# Designing an antibody Fv against a gramicidin synthase carrier domain

The target is the carrier domain of linear gramicidin synthase subunit B from Brevibacillus parabrevis.

Target sequence: EPQSDVERKLAEIWQEVLGVETIGVHDNFFELGGDSILTIQIVSRANQAGLQLTPKHLFDAQTLAELAASAVVLE

Starting heavy chain (HC) and light chain (LC), each numbered sequentially: VH: EVQLVQSGAEVKKPGSSVKVSCKASGGDLSDVLLSWVRQAPGQGLEWMGGYLPIIGQANYAQKFQGRVTITADESTSTAYMELSSLRSEDTAVYYCARIPEIWTGGILYYTTALAYWGQGTLVTVSS VL: DIQMTQSPSSLSASVGDRVTITCRASQSTSNYVNWYQQKPGKAPKLLIYDAKILQSGVPSRFSGSGSGTDFTLTISSLQPEDFATYYCQQFKKSRLTFGQGTKLEIK

Predicted complex (target, then binder):
Amino acid sequence: EPQSDVERKLAEIWQEVLGVETIGVHDNFFELGGDSILTIQIVSRANQAGLQLTPKHLFDAQTLAELAASAVVLE
Amino acid sequence: EVQLVQSGAEVKKPGSSVKVSCKASGGDLSDVLLSWVRQAPGQGLEWMGGYLPIIGQANYAQKFQGRVTITADESTSTAYMELSSLRSEDTAVYYCARIPEIWTGGILYYTTALAYWGQGTLVTVSS
Amino acid sequence: DIQMTQSPSSLSASVGDRVTITCRASQSTSNYVNWYQQKPGKAPKLLIYDAKILQSGVPSRFSGSGSGTDFTLTISSLQPEDFATYYCQQFKKSRLTFGQGTKLEIK
Repeated sequence: EPQSDVERKLAEIWQEVLGVETIGVHDNFFELGGDSILTIQIVSRANQAGLQLTPKHLFDAQTLAELAASAVVLE
Repeated sequence: EVQLVQSGAEVKKPGSSVKVSCKASGGDLSDVLLSWVRQAPGQGLEWMGGYLPIIGQANYAQKFQGRVTITADESTSTAYMELSSLRSEDTAVYYCARIPEIWTGGILYYTTALAYWGQGTLVTVSS
Repeated sequence: DIQMTQSPSSLSASVGDRVTITCRASQSTSNYVNWYQQKPGKAPKLLIYDAKILQSGVPSRFSGSGSGTDFTLTISSLQPEDFATYYCQQFKKSRLTFGQGTKLEIK
């Protein structure tokens, strides 16, 4: 289960973009059906929600929790 | 400044293949989505597919699935689109285009918009 | 592939007129519609991204609005150089889709 505001924001974005009902903090984006196009959508929506992320962050992260730890909160 | 320079016009026979190149100058391709868009004479824009080198995966429009292959060579900053089993209706101008690097307040933002476009490559398919 | 529907398909307007072009997406998603201008023989040029953000170097007479399924491009005071075809575009579920285009003629 998401534990932080960053994890909750990312879980919501993943749910919307991937079309899945439930996202766990140990889930992997690509194992849930992520791809190159969806990567750009995730990063773009994260930026609009105040989180700095890059495609590389998403590619390198093994889990949603790891991705959240890499994100920089924007002001 | 990012510039996208495409290979020259081609005349092809039905049933053959064409491979169009798109060389980027002034930027790295690895973190940016690059798309191929075509436009038949007098018609609108049609997305063919896109590729994000850091992920190493291409996505294709359903219409072109099985006939199009999009790749990139990061060492030369060049993307490629190959379309096989050409038909007369594949006569079109083929564009490469990519998303921008948008810097605001020292922060890099990503968008889904295609900000940079190549000059286009006319491919004519005729007997 | 999913189509975005633009209206009108074409229109004529005079220099100085306010022009509005609309684009309807087939599903309500996050509001990431982009607008392009294309002049004959040239590659498309990005005008507006993410529904309302003006691309660098684009005149302020261009603006975008909308959310959900309905999006609008507005030219507040039409100039002779605005003769072109205009396209909207959206990312949707691993695909990009362009509208069919709106041809703007200056008369």

Every structure and binding outcome here is computed, and none is measured.

## Step 1: HC 52

The change is valine in place of HC Leu52, which rests against target Ser36, Thr39 and Ile40. It seems that valine, placed in the starting baseline, is inconsequential for predicted binding, so leucine stays. The shorter side chain loses Thr39, suggesting that this contact is dispensable.

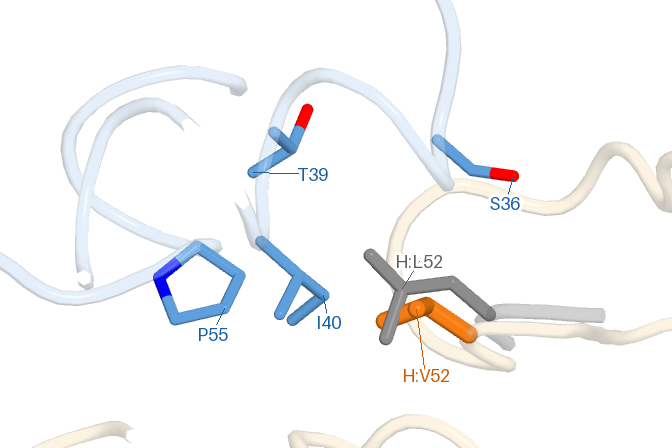
Valine (orange) in place of HC Leu52 (gray), with target Ser36, Thr39, Ile40 and Pro55 (blue). In every panel, a dashed line is a polar contact in that particular model; the text counts only contacts that most of the models share.

## Step 2: HC 31, 99 and 110

Asparagine goes in place of HC Asp31, valine in place of HC Ile99 and phenylalanine in place of HC Tyr110. The aspartate grazes target Pro55 and Lys56, the isoleucine meets Ile40, and the tyrosine covers Val43, Thr54 and Pro55.

So, this variant versus the baseline: they are predicted to bind about the same, and nothing is kept. Asparagine hydrogen-bonds to the target Lys56 backbone, valine still reaches Ile40, and phenylalanine covers the tyrosine's patch. The hydroxyl may be unnecessary, though the other changes could mask a cost.

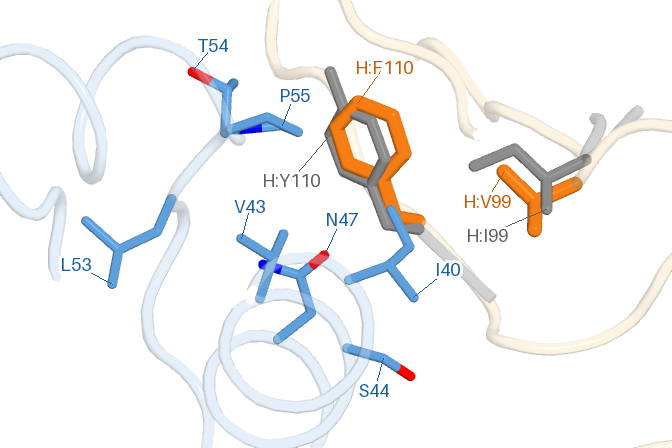
Phenylalanine in place of HC Tyr110 and valine in place of HC Ile99, with target Ile40, Val43, Thr54 and Pro55.

## Step 3: HC 110

Serine goes in place of HC Tyr110, which covers that patch and hydrogen-bonds through its backbone to target Ser44 and Asn47. The serine variant, set against the baseline, is a weaker predicted binder and is dropped. Serine only brushes Ser44 and Asn47, and is probably too small to bury the largely nonpolar surface that either ring covers.

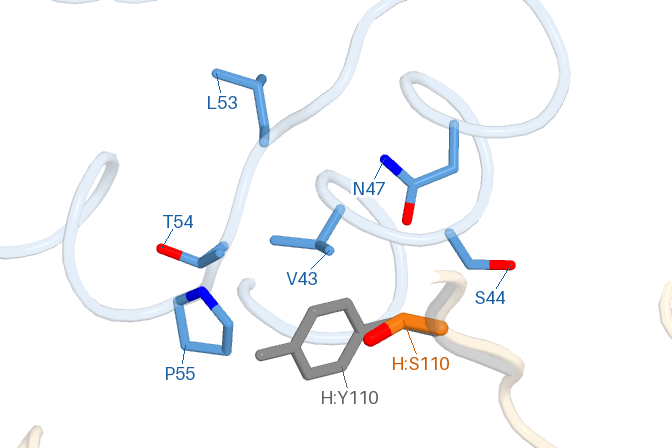
Serine in place of HC Tyr110, with target Val43, Ser44, Asn47, Thr54 and Pro55.

## Step 4: LC 50

Glutamate goes in place of LC Asp50, which hydrogen-bonds to target Gln48. Entry — glutamate, binder against the target: no predicted change from the baseline, so aspartate stays. The longer acid keeps that bond and adds one to target Ser44, whose value may be offset by restraining a more flexible side chain.

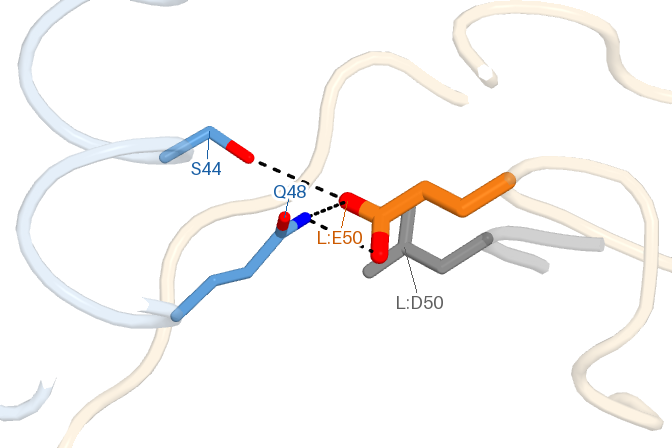
Glutamate in place of LC Asp50, with target Ser44 and Gln48.

## Step 5: HC 52, LC 30 and 93

Isoleucine goes in place of HC Leu52, and glycine in place of both LC Ser30 and LC Lys93. The leucine contacts target Ser36, Thr39 and Ile40, the serine hydrogen-bonds to Glu16 and Arg45, and the lysine skims Gln41 and its surroundings.

Together, they seem inconsequential for predicted binding, and the baseline stands. Isoleucine adds target Pro55 and the LC Gly93 backbone bonds to target Gln41, but LC Gly30 makes no lasting contact. Gains and losses may cancel.

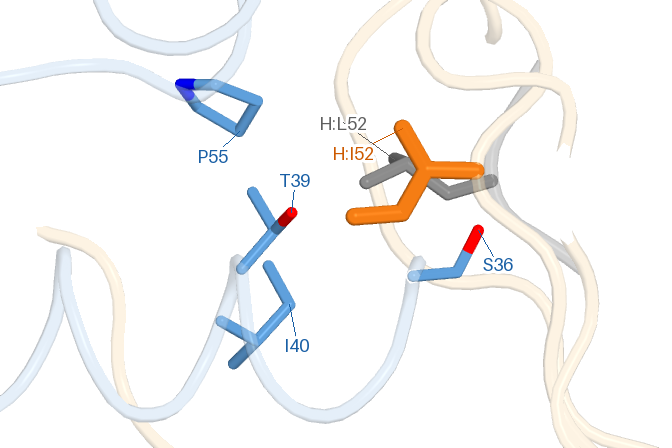
Isoleucine in place of HC Leu52, with target Ser36, Thr39, Ile40 and Pro55.

## Step 6: HC 59

Histidine goes in place of HC Asn59, which hydrogen-bonds to target Asp35 and lies against Ile37. So, histidine versus the baseline: the variant is predicted to bind more weakly, and asparagine stays. The ring keeps Ile37 but loses Asp35, suggesting that the compact amide is better placed to donate a hydrogen bond to that carboxylate.

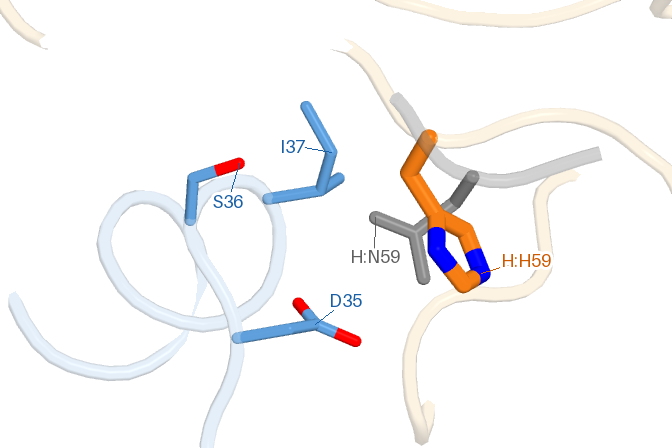
Histidine in place of HC Asn59, with target Asp35, Ser36 and Ile37.

## Step 7: HC 111

Isoleucine goes in place of HC Thr111, which only grazes target Ile40 and Ser44. This variant, set against the baseline, is a stronger predicted binder and becomes the new baseline.

Isoleucine's own contacts are just as faint and do not explain the gain. HC Thr112 now meets target Ile40 and Gln41, and HC Ile54 meets target Pro55, so the effect may come from how the loops settle.

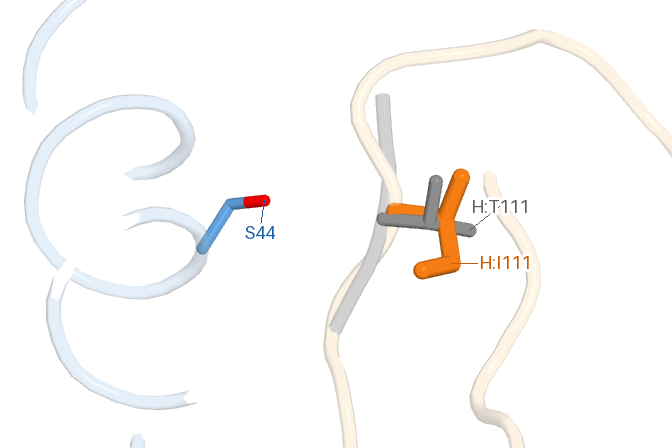
Isoleucine in place of HC Thr111, with target Ser44.

## Step 8: HC 59 and 108, LC 92

Phenylalanine goes in place of HC Asn59, histidine in place of HC Leu108 and leucine in place of LC Lys92. The asparagine bonds to target Asp35, while the old leucine and lysine backbones bond to Gln52 and Gln41, respectively.

Entry — this combination against the target: a large predicted regression from the baseline, and it is discarded. The complex cannot be modelled reliably, so new contacts are unknown. Losing the asparagine plausibly contributes, given step 6, but no change is isolated.

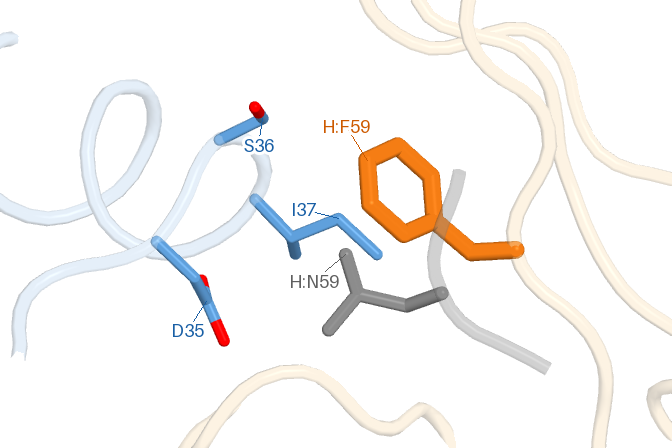
Phenylalanine in place of HC Asn59, with target Asp35, Ser36 and Ile37.

## Step 9: HC 111, LC 32 and 92

Proline goes in place of HC Ile111, asparagine in place of LC Tyr32 and glycine in place of LC Lys92. The isoleucine skims target Ile40 and Ser44, the tyrosine leans on Gln41 and bonds to Arg45, and the lysine sits near that arginine's like charge.

It seems that this set, placed in the baseline, is unfavorable to predicted binding, so it is dropped. Glycine preserves the backbone bond to target Gln41, but asparagine merely brushes Gln48, and HC Thr112 loses its packing. The missing ring or a proline-constrained loop could be responsible.

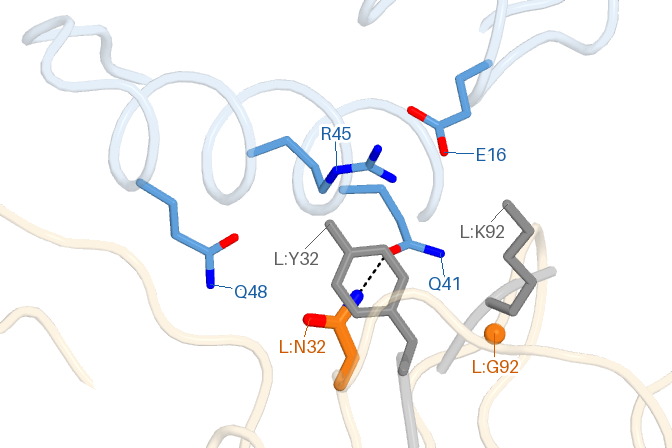
Glycine in place of LC Lys92 and asparagine in place of LC Tyr32, with target Glu16, Gln41, Arg45 and Gln48.

## Step 10: HC 109

Leucine goes in place of HC Tyr109, which rests on target Asn47. So, leucine versus the baseline: predicted binding is about the same, and tyrosine stays. Leucine also reaches Asn47, so this contact apparently needs no aromatic ring.

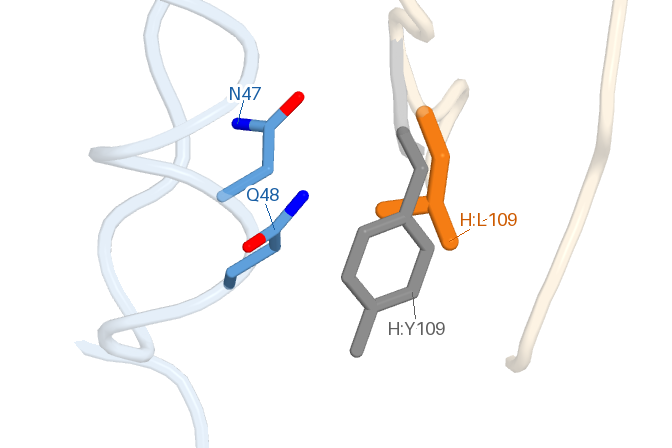
Leucine in place of HC Tyr109, with target Asn47 and Gln48.

## Step 11: LC 50

Tyrosine goes in place of LC Asp50, the hydrogen-bond partner of target Gln48. The tyrosine variant, set against the baseline, is a far weaker predicted binder and is discarded. It finds no stable target contact. Since glutamate is tolerated, this polar site probably suits a carboxylate better than a bulky ring.

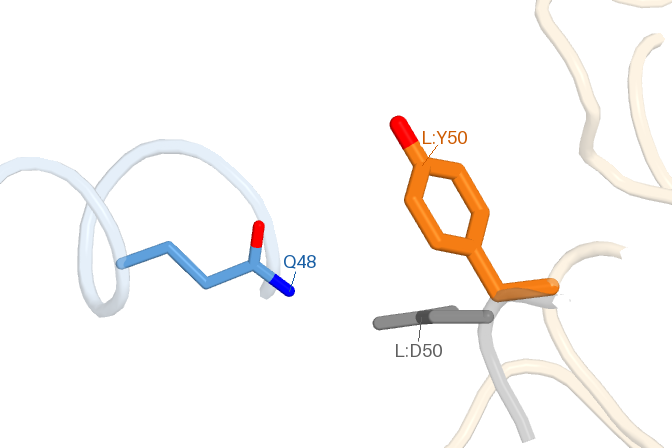
Tyrosine in place of LC Asp50, with target Gln48.

## Step 12: HC 33 and 59, LC 94

Phenylalanine goes in place of HC Leu33, tyrosine in place of HC Asn59 and alanine in place of LC Ser94. The leucine contacts target Ile37 and Ile40, while the asparagine and serine hydrogen-bond to Asp35.

Entry — this combination against the target: a large predicted regression, leaving the baseline as it is. All the new residues touch target Ile37, and tyrosine bonds to Ser36, but none bonds to Asp35. That loss may matter, as may crowding, since HC Leu52 parts from target Thr39 and Ile40.

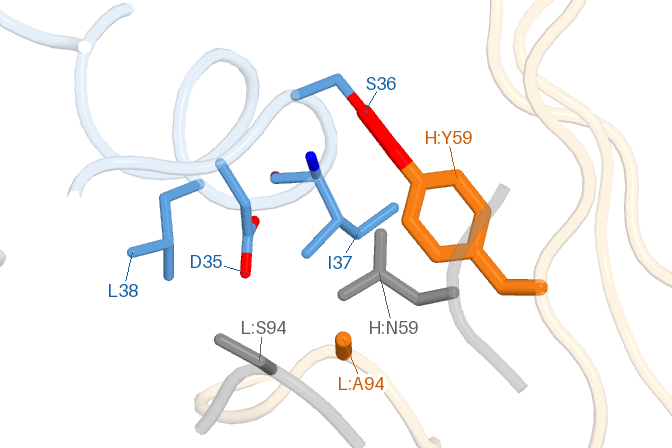
Tyrosine in place of HC Asn59 and alanine in place of LC Ser94, with target Asp35, Ser36, Ile37 and Leu38.

## Step 13: HC 112

Alanine goes in place of HC Thr112, which sits against target Ile40 and Gln41. It seems that alanine, placed in the baseline, is favorable to predicted binding, and it is carried forward with HC Ile111. It touches these target residues only lightly, so contacts do not explain the gain. A smaller side chain may ease crowding.

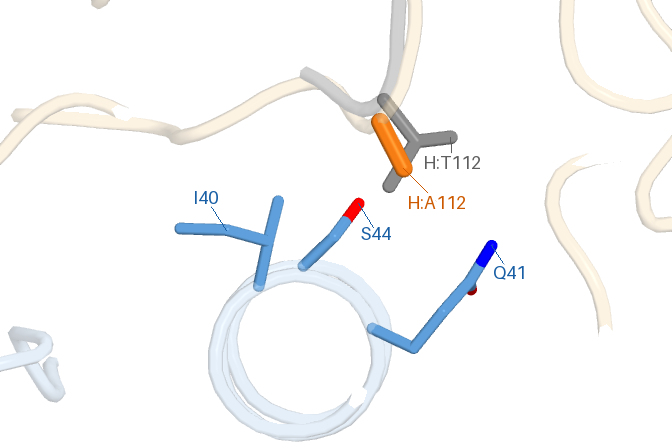
Alanine in place of HC Thr112, with target Ile40, Gln41 and Ser44.

## Step 14: LC 31

Valine goes in place of LC Asn31, which hydrogen-bonds to target Arg45. So, valine versus the baseline: they are expected to bind about equally, and asparagine stays. Valine has no persistent target contact, suggesting that the lost bond contributes little.

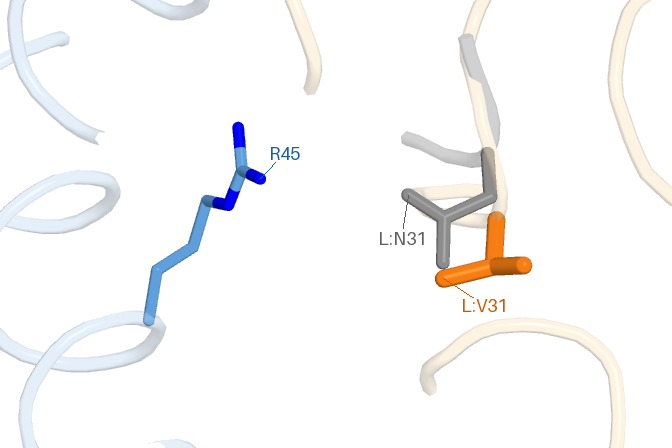
Valine in place of LC Asn31, with target Arg45.

## Step 15: HC 52, LC 29 and 30

Valine goes in place of HC Leu52, and isoleucine in place of both LC Thr29 and LC Ser30. The leucine meets target Ser36, Thr39 and Ile40, the threonine has no lasting contact, and the serine bonds to Glu16.

This variant, set against the baseline, is a stronger predicted binder, and all three changes are kept. LC Ile30 lies against target Glu16, while LC Ile29 remains unengaged. HC Val52 gives up target Thr39, which HC Ile55 picks up, and HC Trp47 reaches target Ile37. Valine alone is neutral in step 1, hinting at the LC changes or a joint effect, but that baseline differs.

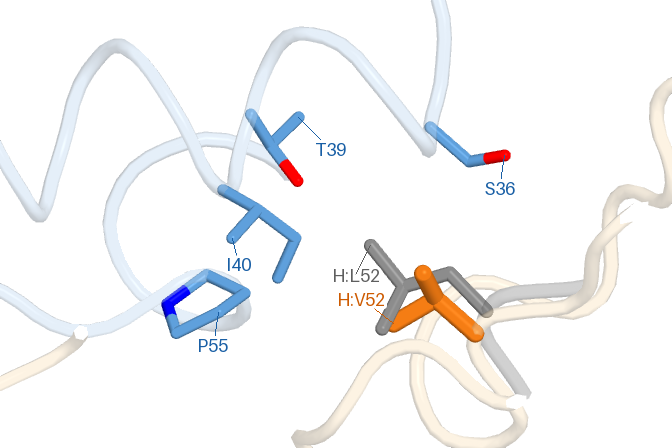
Valine in place of HC Leu52, with target Ser36, Thr39, Ile40 and Pro55.

## The resulting design

The best design carries HC Val52, Ile111 and Ala112 with LC Ile29 and Ile30. Its interface is confidently modelled, and its predicted binding is far better than at the start.

Final sequences: VH: EVQLVQSGAEVKKPGSSVKVSCKASGGDLSDVLLSWVRQAPGQGLEWMGGYVPIIGQANYAQKFQGRVTITADESTSTAYMELSSLRSEDTAVYYCARIPEIWTGGILYYIAALAYWGQGTLVTVSS VL: DIQMTQSPSSLSASVGDRVTITCRASQSIINYVNWYQQKPGKAPKLLIYDAKILQSGVPSRFSGSGSGTDFTLTISSLQPEDFATYYCQQFKKSRLTFGQGTKLEIK

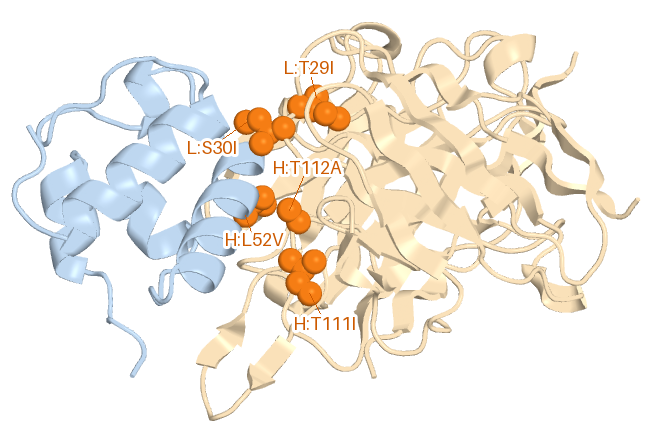
The whole final complex, with the target pale blue, the binder pale orange and the changed side chains as orange spheres.

## What the predictions favor for this target

The modelled interface centers on target Ile37 and Ile40, covered by nonpolar HC Leu33, Trp47, Val52 and Ile99 and LC Phe91. Beside them, the predictions favor an aromatic ring at HC 110, over target Val43, Thr54 and Pro55.

At the polar edges, they favor asparagine at HC 59, which joins LC Ser94 in bonding to target Asp35, and an acid at LC 50 facing target Gln48. They also favor isoleucine at HC 111 and alanine at HC 112, perhaps for loop fit. Support for LC Tyr32, Ser94, Ile29 and Ile30 rests on combined changes only, while HC 52, HC 109 and LC 31 tolerate the aliphatic replacements tried.

The predictions argue against rings at HC 59 or LC 50, and against shrinking HC 110 to a small polar residue.